Q: The target is a DUF3795 domain-containing protein from the PVC group: MEIAFCGIFCAACELHLKGNKDGKKCKGCTHPSMESKCAVFLCAKEKKVVNCGLCDSFESCEKLIKHHEKPLYRQVARRTCARVKKDGLAAAAAELKTRWTCAACGKLFPWNTTGTCPHCGKQVAVLSEKDG
The starting antibody Fv, numbered sequentially along each chain, is: VH: EVQLQESGPSLVKPSQTLSLTCSVTGDSVTSVAWSWIRKFPGNKLEYMGYIEIRGGTYYHPSLKSRISITRDTSKNQYYLQLNSVTTEDTATYYCASANGSVWGAGTTVTVSS VL: DIVLTQSPATLSVTPGDSVSLSCRASQSIYTLLHWYQQKSHESPRLLIKYASKSLSGIPSRFSGSGSGTDFTLSINSVETEDFGMYFCQQDYQTPVTFGGGTKLEIK

Computed backbone of the complex, before any changes:
Amino acid sequence: MEIAFCGIFCAACELHLKGNKDGKKCKGCTHPSMESKCAVFLCAKEKKVVNCGLCDSFESCEKLIKHHEKPLYRQVARRTCARVKKDGLAAAAAELKTRWTCAACGKLFPWNTTGTCPHCGKQVAVLSEKDG
Amino acid sequence: EVQLQESGPSLVKPSQTLSLTCSVTGDSVTSVAWSWIRKFPGNKLEYMGYIEIRGGTYYHPSLKSRISITRDTSKNQYYLQLNSVTTEDTATYYCASANGSVWGAGTTVTVSS
Amino acid sequence: DIVLTQSPATLSVTPGDSVSLSCRASQSIYTLLHWYQQKSHESPRLLIKYASKSLSGIPSRFSGSGSGTDFTLSINSVETEDFGMYFCQQDYQTPVTFGGGTKLEIK
Repeated sequence: MEIAFCGIFCAACELHLKGNKDGKKCKGCTHPSMESKCAVFLCAKEKKVVNCGLCDSFESCEKLIKHHEKPLYRQVARRTCARVKKDGLAAAAAELKTRWTCAACGKLFPWNTTGTCPHCGKQVAVLSEKDG
Repeated sequence: EVQLQESGPSLVKPSQTLSLTCSVTGDSVTSVAWSWIRKFPGNKLEYMGYIEIRGGTYYHPSLKSRISITRDTSKNQYYLQLNSVTTEDTATYYCASANGSVWGAGTTVTVSS
Repeated sequence: DIVLTQSPATLSVTPGDSVSLSCRASQSIYTLLHWYQQKSHESPRLLIKYASKSLSGIPSRFSGSGSGTDFTLSINSVETEDFGMYFCQQDYQTPVTFGGGTKLEIK
């Protein structure tokens, strides 16, 4: 899935796109390899929700609120979950693809960029408090 | 209170372009995703596509070559354009929020010579 | 494409009866299944979201259940205002699809 249970946009995640320092790429935050690493993943799987924004406890869940407190990309992830709740999973994913696709070259770029598209060098908007 | 109202022609000739407007009141056209849905004779519904808050679009694959959904934020409207229509495009056309919570009343369009 | 198969196509009942309408998905859609009512000369009205979530303003006699591939809309003690068409819809993946509908009619 392009959007993690917790709202991280995995399709534009640097670890997913480029990999870690050893070249090993993240398979995404919904992949079974996250089961032992993430309490939010385990909860979403047990409750059988595709995204925490669709959970009945989304607004009051202390585990999720704490997960989203910091850093900025997790604060953005919380707003993404709220968008999934408001528009549904498919429309929320489409909005994020629009946000993280370079207008000049049409390729996805990582949301942790420093301001330039790694594929064509054009300026792109960095992650900000306005995202999500 | 959010309200949606479709407007446009009720009769379109084959091979022409069908153009419909949805006027949105009570919310901004950029605050949520907005969709076009149609109901054929015989009660079959088809989800035609939507425009999301950043202006990106999704279209049903069977329509992708001839559909366009656009918006005008200054008029708080969004639009359906369907090119090269045939009699099989005869339907009632609805605008709706993408999550299905708000619907227009619908407008019936007949494609006929 | 995810096909939603609704059954029965027509259900004839007397007011006061309790009924169940079936929607079956061609693959798992988790709980991303929604139910609509459409009466003659009206637009669709959302009754149930996410398989079982009731909406404000919808009579409590309407309830939904199911997950995965098998879903049910239940109407406890049908009232005369309930006759019309019922559609299920999924938005788990594109294309977004509707079921073929069930007509609820007076016996």

A: All structures here are computed, and every binding outcome is judged from those predicted interfaces rather than measured.

Q: Heavy Y50, in CDR-H2, hydrogen-bonds to the backbone of target A90 and packs against A91 and A94. Does Y50W leave binding intact?

A: No, it is predicted to impair binding. The variant cannot be placed on the target with confidence, so its contacts are unknown. Tryptophan may be too bulky against these helical alanines. The starting design remains the reference, the best design so far.

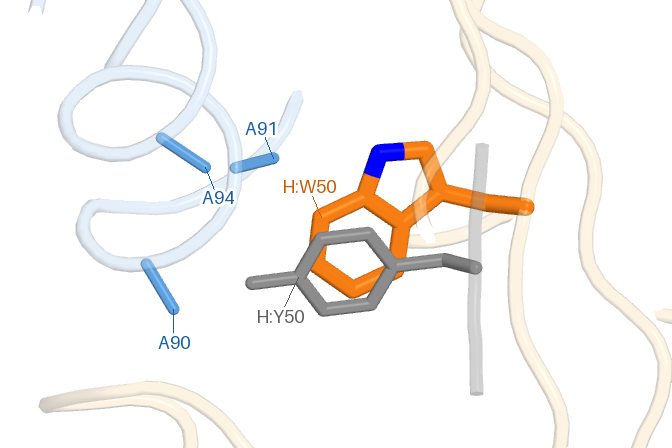
Heavy Y50W near target A90, A91 and A94, with the old side chain gray, the new one orange and target residues blue. Throughout, dashed lines are the polar contacts of just the one model drawn; the description keeps to bonds found in a majority of the models.

Q: Light L32, in CDR-L1, rests against target V50 and L89. Would the antibody bind better or worse after L32V?

A: Better, by prediction. Valine keeps the contact with V50 but loses L89. A shorter hydrophobic side chain may let the surfaces settle together, though the contacts alone don't explain the gain. This variant becomes the reference.

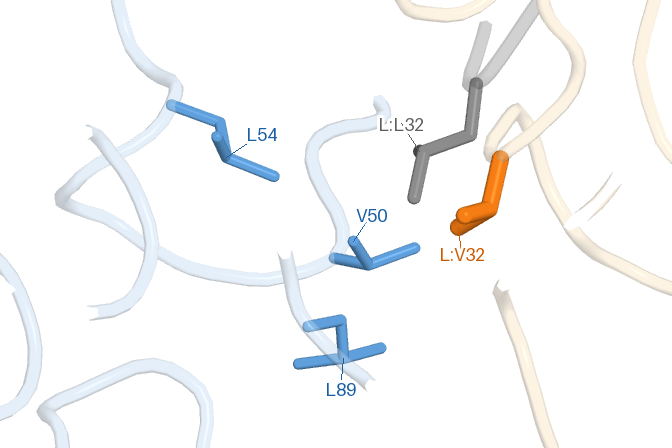
Light L32V beside target V50, L54 and L89.

Q: Light D91, in CDR-L3, shares a backbone-to-backbone hydrogen bond with target A90. Does D91M hurt binding?

A: Yes, predicted binding is far worse, and no reliable bound arrangement emerges. That hydrogen bond needs no particular side chain, but it does need close approach, which a long, nonpolar methionine may obstruct. D91 stays.

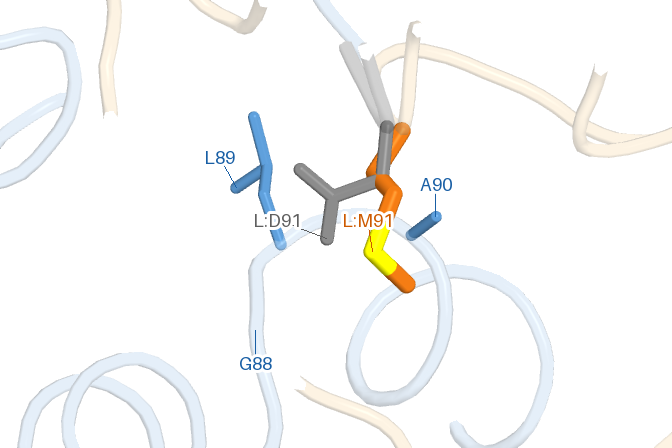
Light D91M near target G88, L89 and A90.

Q: Heavy Y50 lies on target A90, A91 and A94, while light T31, in CDR-L1, only grazes target K48 and V50. Would you expect heavy Y50I/light T31N to help the antibody engage the target?

A: Yes, it should help, according to the predictions. Heavy I50 packs against A90 and A91 without the tyrosine's hydrogen bond, and light N31 makes no lasting contact. Light V32 now reaches target L89, and light Y92 meets target V50. A compact hydrophobic residue may suit the alanines better than a large ring, but neither substitution can be credited alone. Both enter the reference.

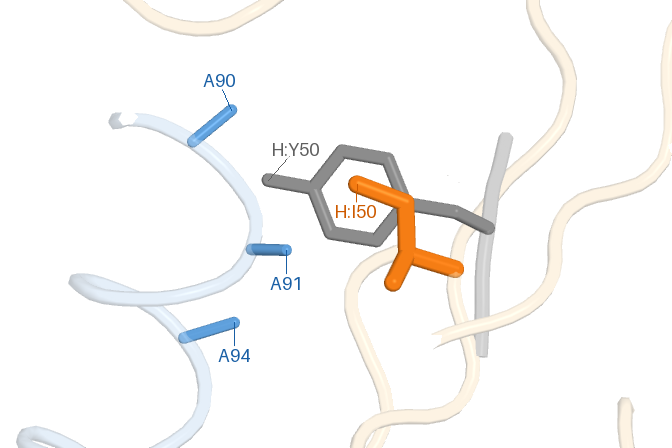
Heavy Y50I against target A90, A91 and A94.

Q: Light K53, in CDR-L2, forms a salt bridge with target D56. Does K53E leave binding intact?

A: Yes, predicted binding is essentially untouched. The glutamate has no stable partner, while heavy R54 gains a hydrogen bond to the backbone of target G132. Tolerance of a charge reversal suggests the bridge contributes little, as is common where water competes for the charges. The reference keeps K53.

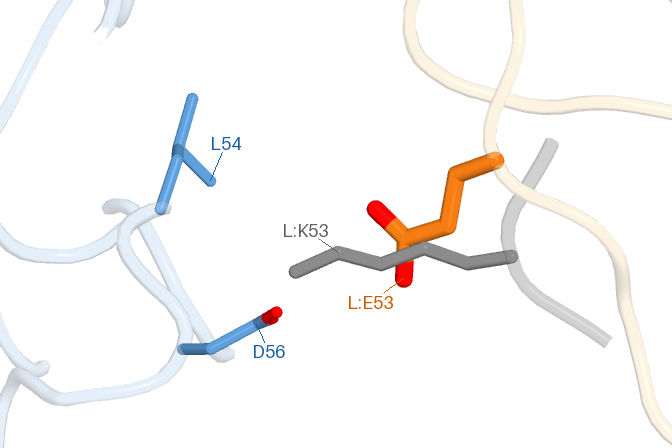
Light K53E near target L54 and D56.

Q: Heavy V32, in CDR-H1, packs against target K86. Would binding be better or worse after V32G?

A: Neither, the modelled binding is similar. Glycine only brushes K86 and D87. The backbone hydrogen bond of heavy S31 moves from target R83 to K86, and that of heavy A33 to D87 is lost. The loop seems able to resettle at little cost. V32 is retained.

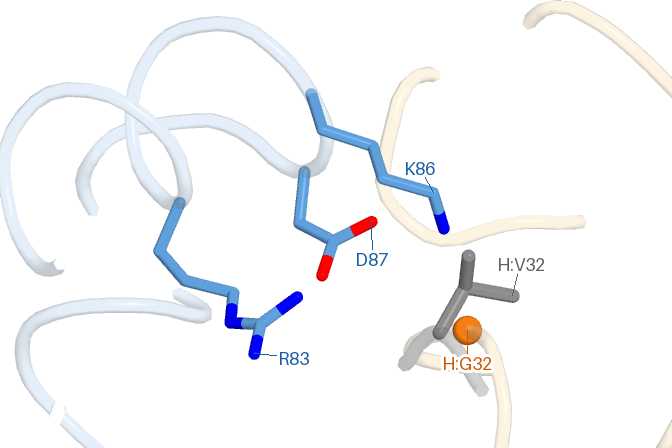
Heavy V32G beside target R83, K86 and D87.

Q: Heavy R54, in CDR-H2, packs on target E95, forms salt bridges with E95 and D131, and hydrogen-bonds to the K130 backbone. It also sits near the like charge of target R99. Does R54G hurt binding?

A: No, computed binding is essentially unchanged. Glycine holds no steady contact, heavy S31 loses its bond to target R83, and heavy I53 leaves E95. Perhaps repulsion from R99 and the cost of burying charge offset the arginine's attractions. The reference is unchanged.

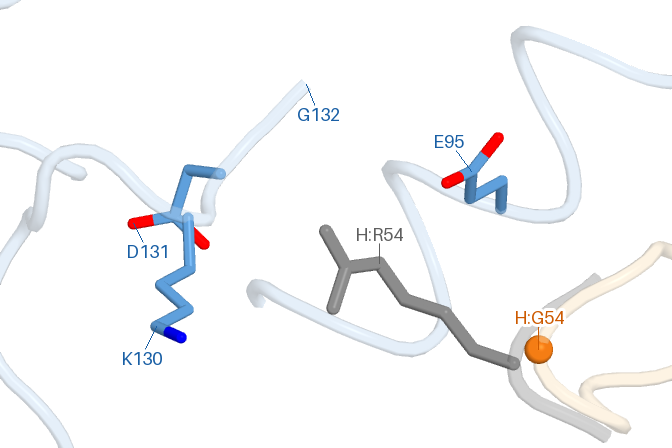
Heavy R54G near target E95, K130, D131 and G132.

Q: Heavy E52, also in CDR-H2, lies against target A94 and E95, bringing two negative charges together. Would you expect E52N to help?

A: No, predicted engagement seems unaffected. Asparagine packs on E95 alone. Heavy Y58 gains A94, but heavy I50 loses target A90, heavy R54 stops packing on E95, and light V32 loses target L89. Any relief from repulsion may be cancelled by poorer packing. The variant is set aside.

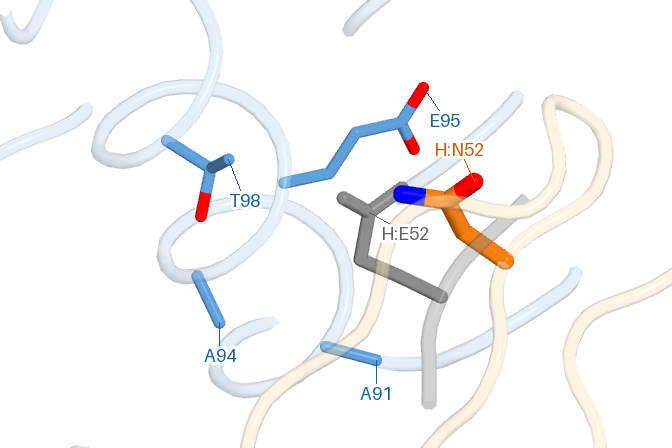
Heavy E52N beside target A91, A94, E95 and T98.

Q: Back at heavy R54, with its links to target E95, K130 and D131, does R54Q leave binding intact?

A: Yes, it is predicted to be about the same. Glutamine packs on E95 without the salt bridges. Heavy S31 switches its bond from target R83 to K86, and heavy I53 loses E95. As with glycine, the positive charge appears dispensable. The reference keeps R54.

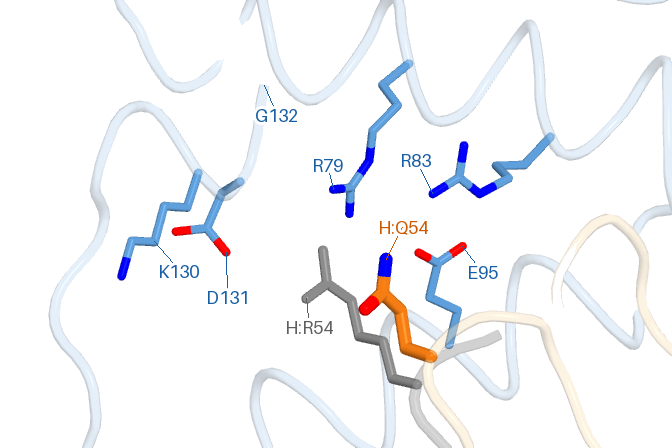
Heavy R54Q among target R79, R83, E95, K130, D131 and G132.

Q: In the current reference, light D91 only skims target G88, L89 and A90. Would binding be better or worse after D91N?

A: Neither, it is expected to be similar. Asparagine hydrogen-bonds to the backbone of L89 and A90 and adds a backbone-to-backbone bond with A90. Heavy Y58 gains target A94, while heavy I50 loses A90. A short polar side chain seems to fit, charged or not, and the new bonds may merely replace bonds to water. D91 remains.

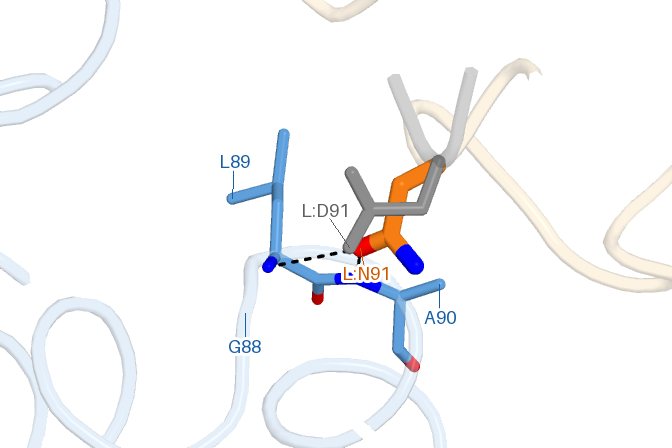
Light D91N beside target G88, L89 and A90.

Q: Heavy A98, in CDR-H3, makes only faint contact with target D87 and A91. Does A98G hurt binding?

A: Yes, it hurts predicted binding. Glycine grazes only D87. Heavy I50 loses target A90 and heavy I53 loses E95, although heavy R54 gains a bond to the G132 backbone. The alanine's methyl may fill a small space or steady the loop, which glycine would make more flexible. A98 is kept.

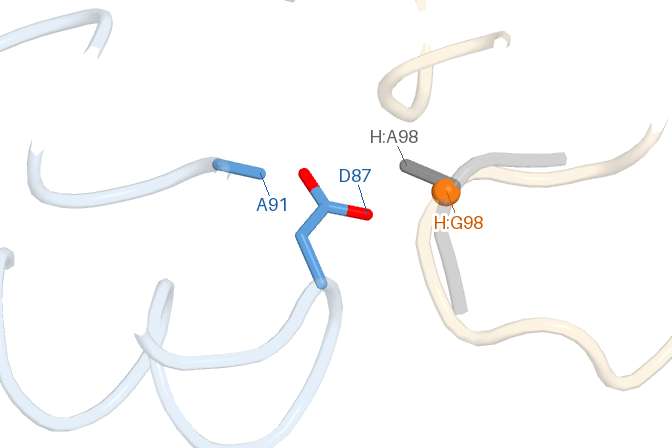
Heavy A98G near target D87 and A91.

Q: Heavy Y58, in CDR-H2, just reaches target A94. Would you expect Y58T to help?

A: No, modelled engagement seems unaffected. Threonine touches A94 just as lightly, and light V32 loses target L89. The ring probably contributes little in this reference, which stays as it is.

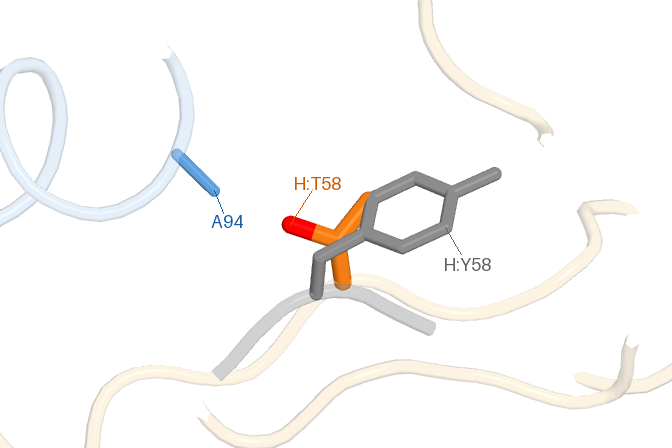
Heavy Y58T near target A94.

Q: Light Y50, in CDR-L2, packs against target L54, and light D91 skims target G88, L89 and A90. Does light Y50T/D91H leave binding intact?

A: No, predicted binding is impaired. Threonine scarcely reaches L54. Histidine packs on G88, A90 and A91 and hydrogen-bonds to the A90 backbone through both its side chain and its own backbone, while heavy I50 loses A90. Lost cover over L54, crowding at light 91, or both could be responsible. Neither substitution is kept.

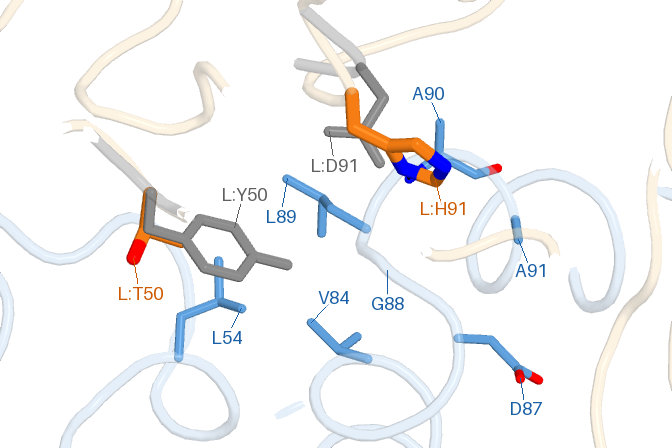
Light Y50T/D91H with target L54, V84, D87, G88, L89, A90 and A91.

Q: Heavy R54 still reaches target E95, K130 and D131. Would binding be better or worse after R54N?

A: Worse, apparently, in the predictions. Asparagine packs on E95 and hydrogen-bonds to it, while heavy S31 loses target R83 and heavy I53 loses E95. Glycine and glutamine give up those same contacts and the charge without a penalty, so the contacts don't explain this result. R54 stays.

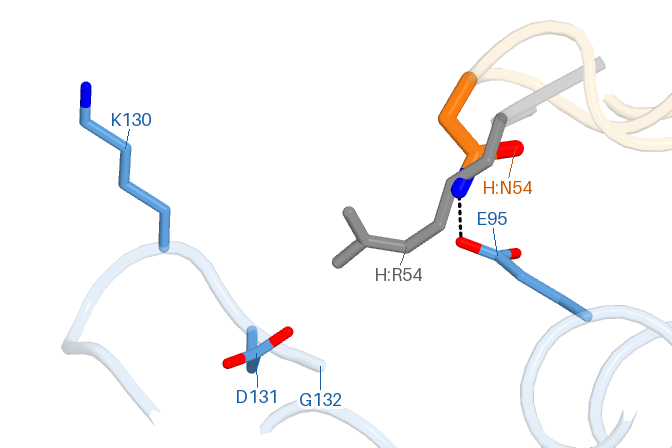
Heavy R54N near target E95, K130, D131 and G132.

Q: Light K53 still pairs with target D56. Does K53N hurt binding?

A: No, predicted binding is essentially unchanged. Asparagine makes no persistent contact. Together with K53E, this suggests that the salt bridge is optional. The reference is unchanged.

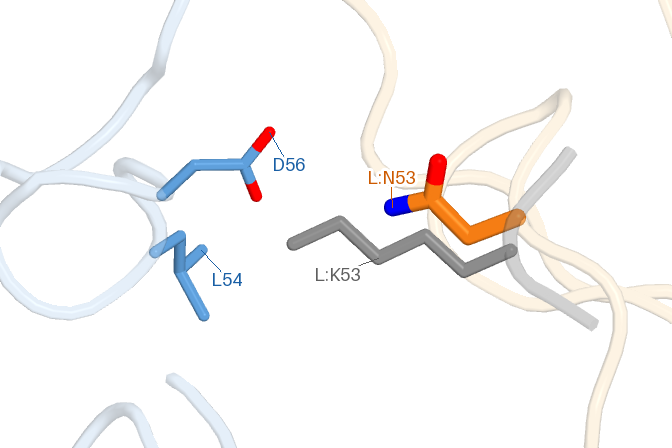
Light K53N near target L54 and D56.

Q: In CDR-H2, heavy I53 packs on target R83 and E95, and heavy G56 grazes target T98. Would you expect heavy I53L/G56N to help?

A: No, it is expected to hinder engagement. Leucine keeps only R83, and asparagine packs on T98. Heavy S31 loses its bond to R83, although heavy R54 gains target G132 and heavy Y58 gains A94. Losing isoleucine's shape or glycine's backbone freedom may disturb the loop, but the two effects cannot be separated. The pair is dropped.

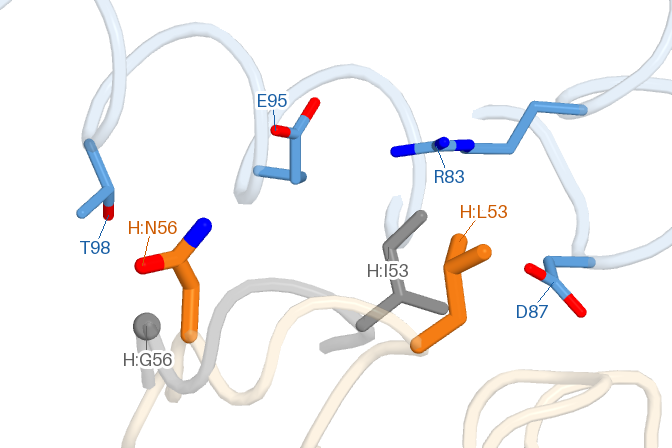
Heavy I53L/G56N beside target R83, D87, E95 and T98.

Q: Heavy E52 still lies on target A94 and close to the like charge of E95. Does E52F leave binding intact?

A: Yes, and it is predicted to improve it. Phenylalanine spreads across target A91, A94 and E95. Light D91 now packs on target G88 and bonds to the L89 backbone, and heavy R54 bonds to the G132 backbone. Heavy V32, I50 and I53 lose target K86, A90 and E95, respectively. Since removing the charge with asparagine makes little difference, the gain probably comes from the ring covering the helix's nonpolar face. This variant becomes the reference.

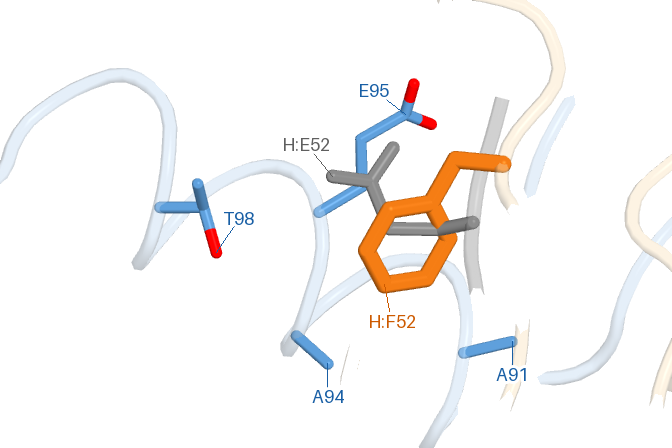
Heavy E52F against target A91, A94, E95 and T98.

Q: Which design is best overall?

A: The one carrying heavy Y50I/E52F and light T31N/L32V. Its modelled interface is confident, and it is predicted to bind far better than the starting design. Its sequence is: VH: EVQLQESGPSLVKPSQTLSLTCSVTGDSVTSVAWSWIRKFPGNKLEYMGIIFIRGGTYYHPSLKSRISITRDTSKNQYYLQLNSVTTEDTATYYCASANGSVWGAGTTVTVSS VL: DIVLTQSPATLSVTPGDSVSLSCRASQSIYNVLHWYQQKSHESPRLLIKYASKSLSGIPSRFSGSGSGTDFTLSINSVETEDFGMYFCQQDYQTPVTFGGGTKLEIK

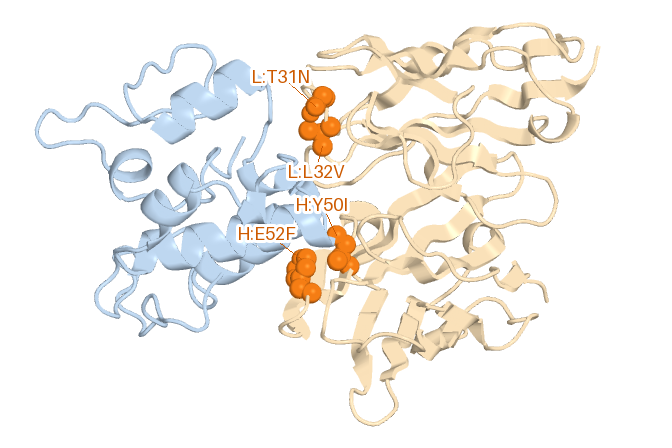
The final complex, with the target pale blue, the antibody pale orange and the side chains that differ from the start as orange spheres.

Q: What does this target want from a binder?

A: The predictions favor well-fitted hydrophobic cover over the helical face at target A91, A94 and E95: phenylalanine at heavy 52 and isoleucine at heavy 50, the latter supported only alongside light T31N. On the neighboring patch they favor valine at light 32 against target V50 and L89, and the best design retains light Y30 on V50 and light Y50 on L54.

Between these patches, light 91 approaches the target backbone at G88 to A90 and does best with a short polar residue, aspartate or asparagine. Heavy S31, A33 and N99 supply hydrogen bonds around target R83, K86 and D87. The salt bridges from light K53 and heavy R54 appear optional, as do the side chains of heavy V32 and Y58.

The predictions argue against methionine at light 91 most strongly, and also against tryptophan at heavy 50, glycine at heavy 98 and asparagine at heavy 54. They disfavor light Y50T/D91H and heavy I53L/G56N as pairs. Overall, they favor a close nonpolar fit over extra polar contacts.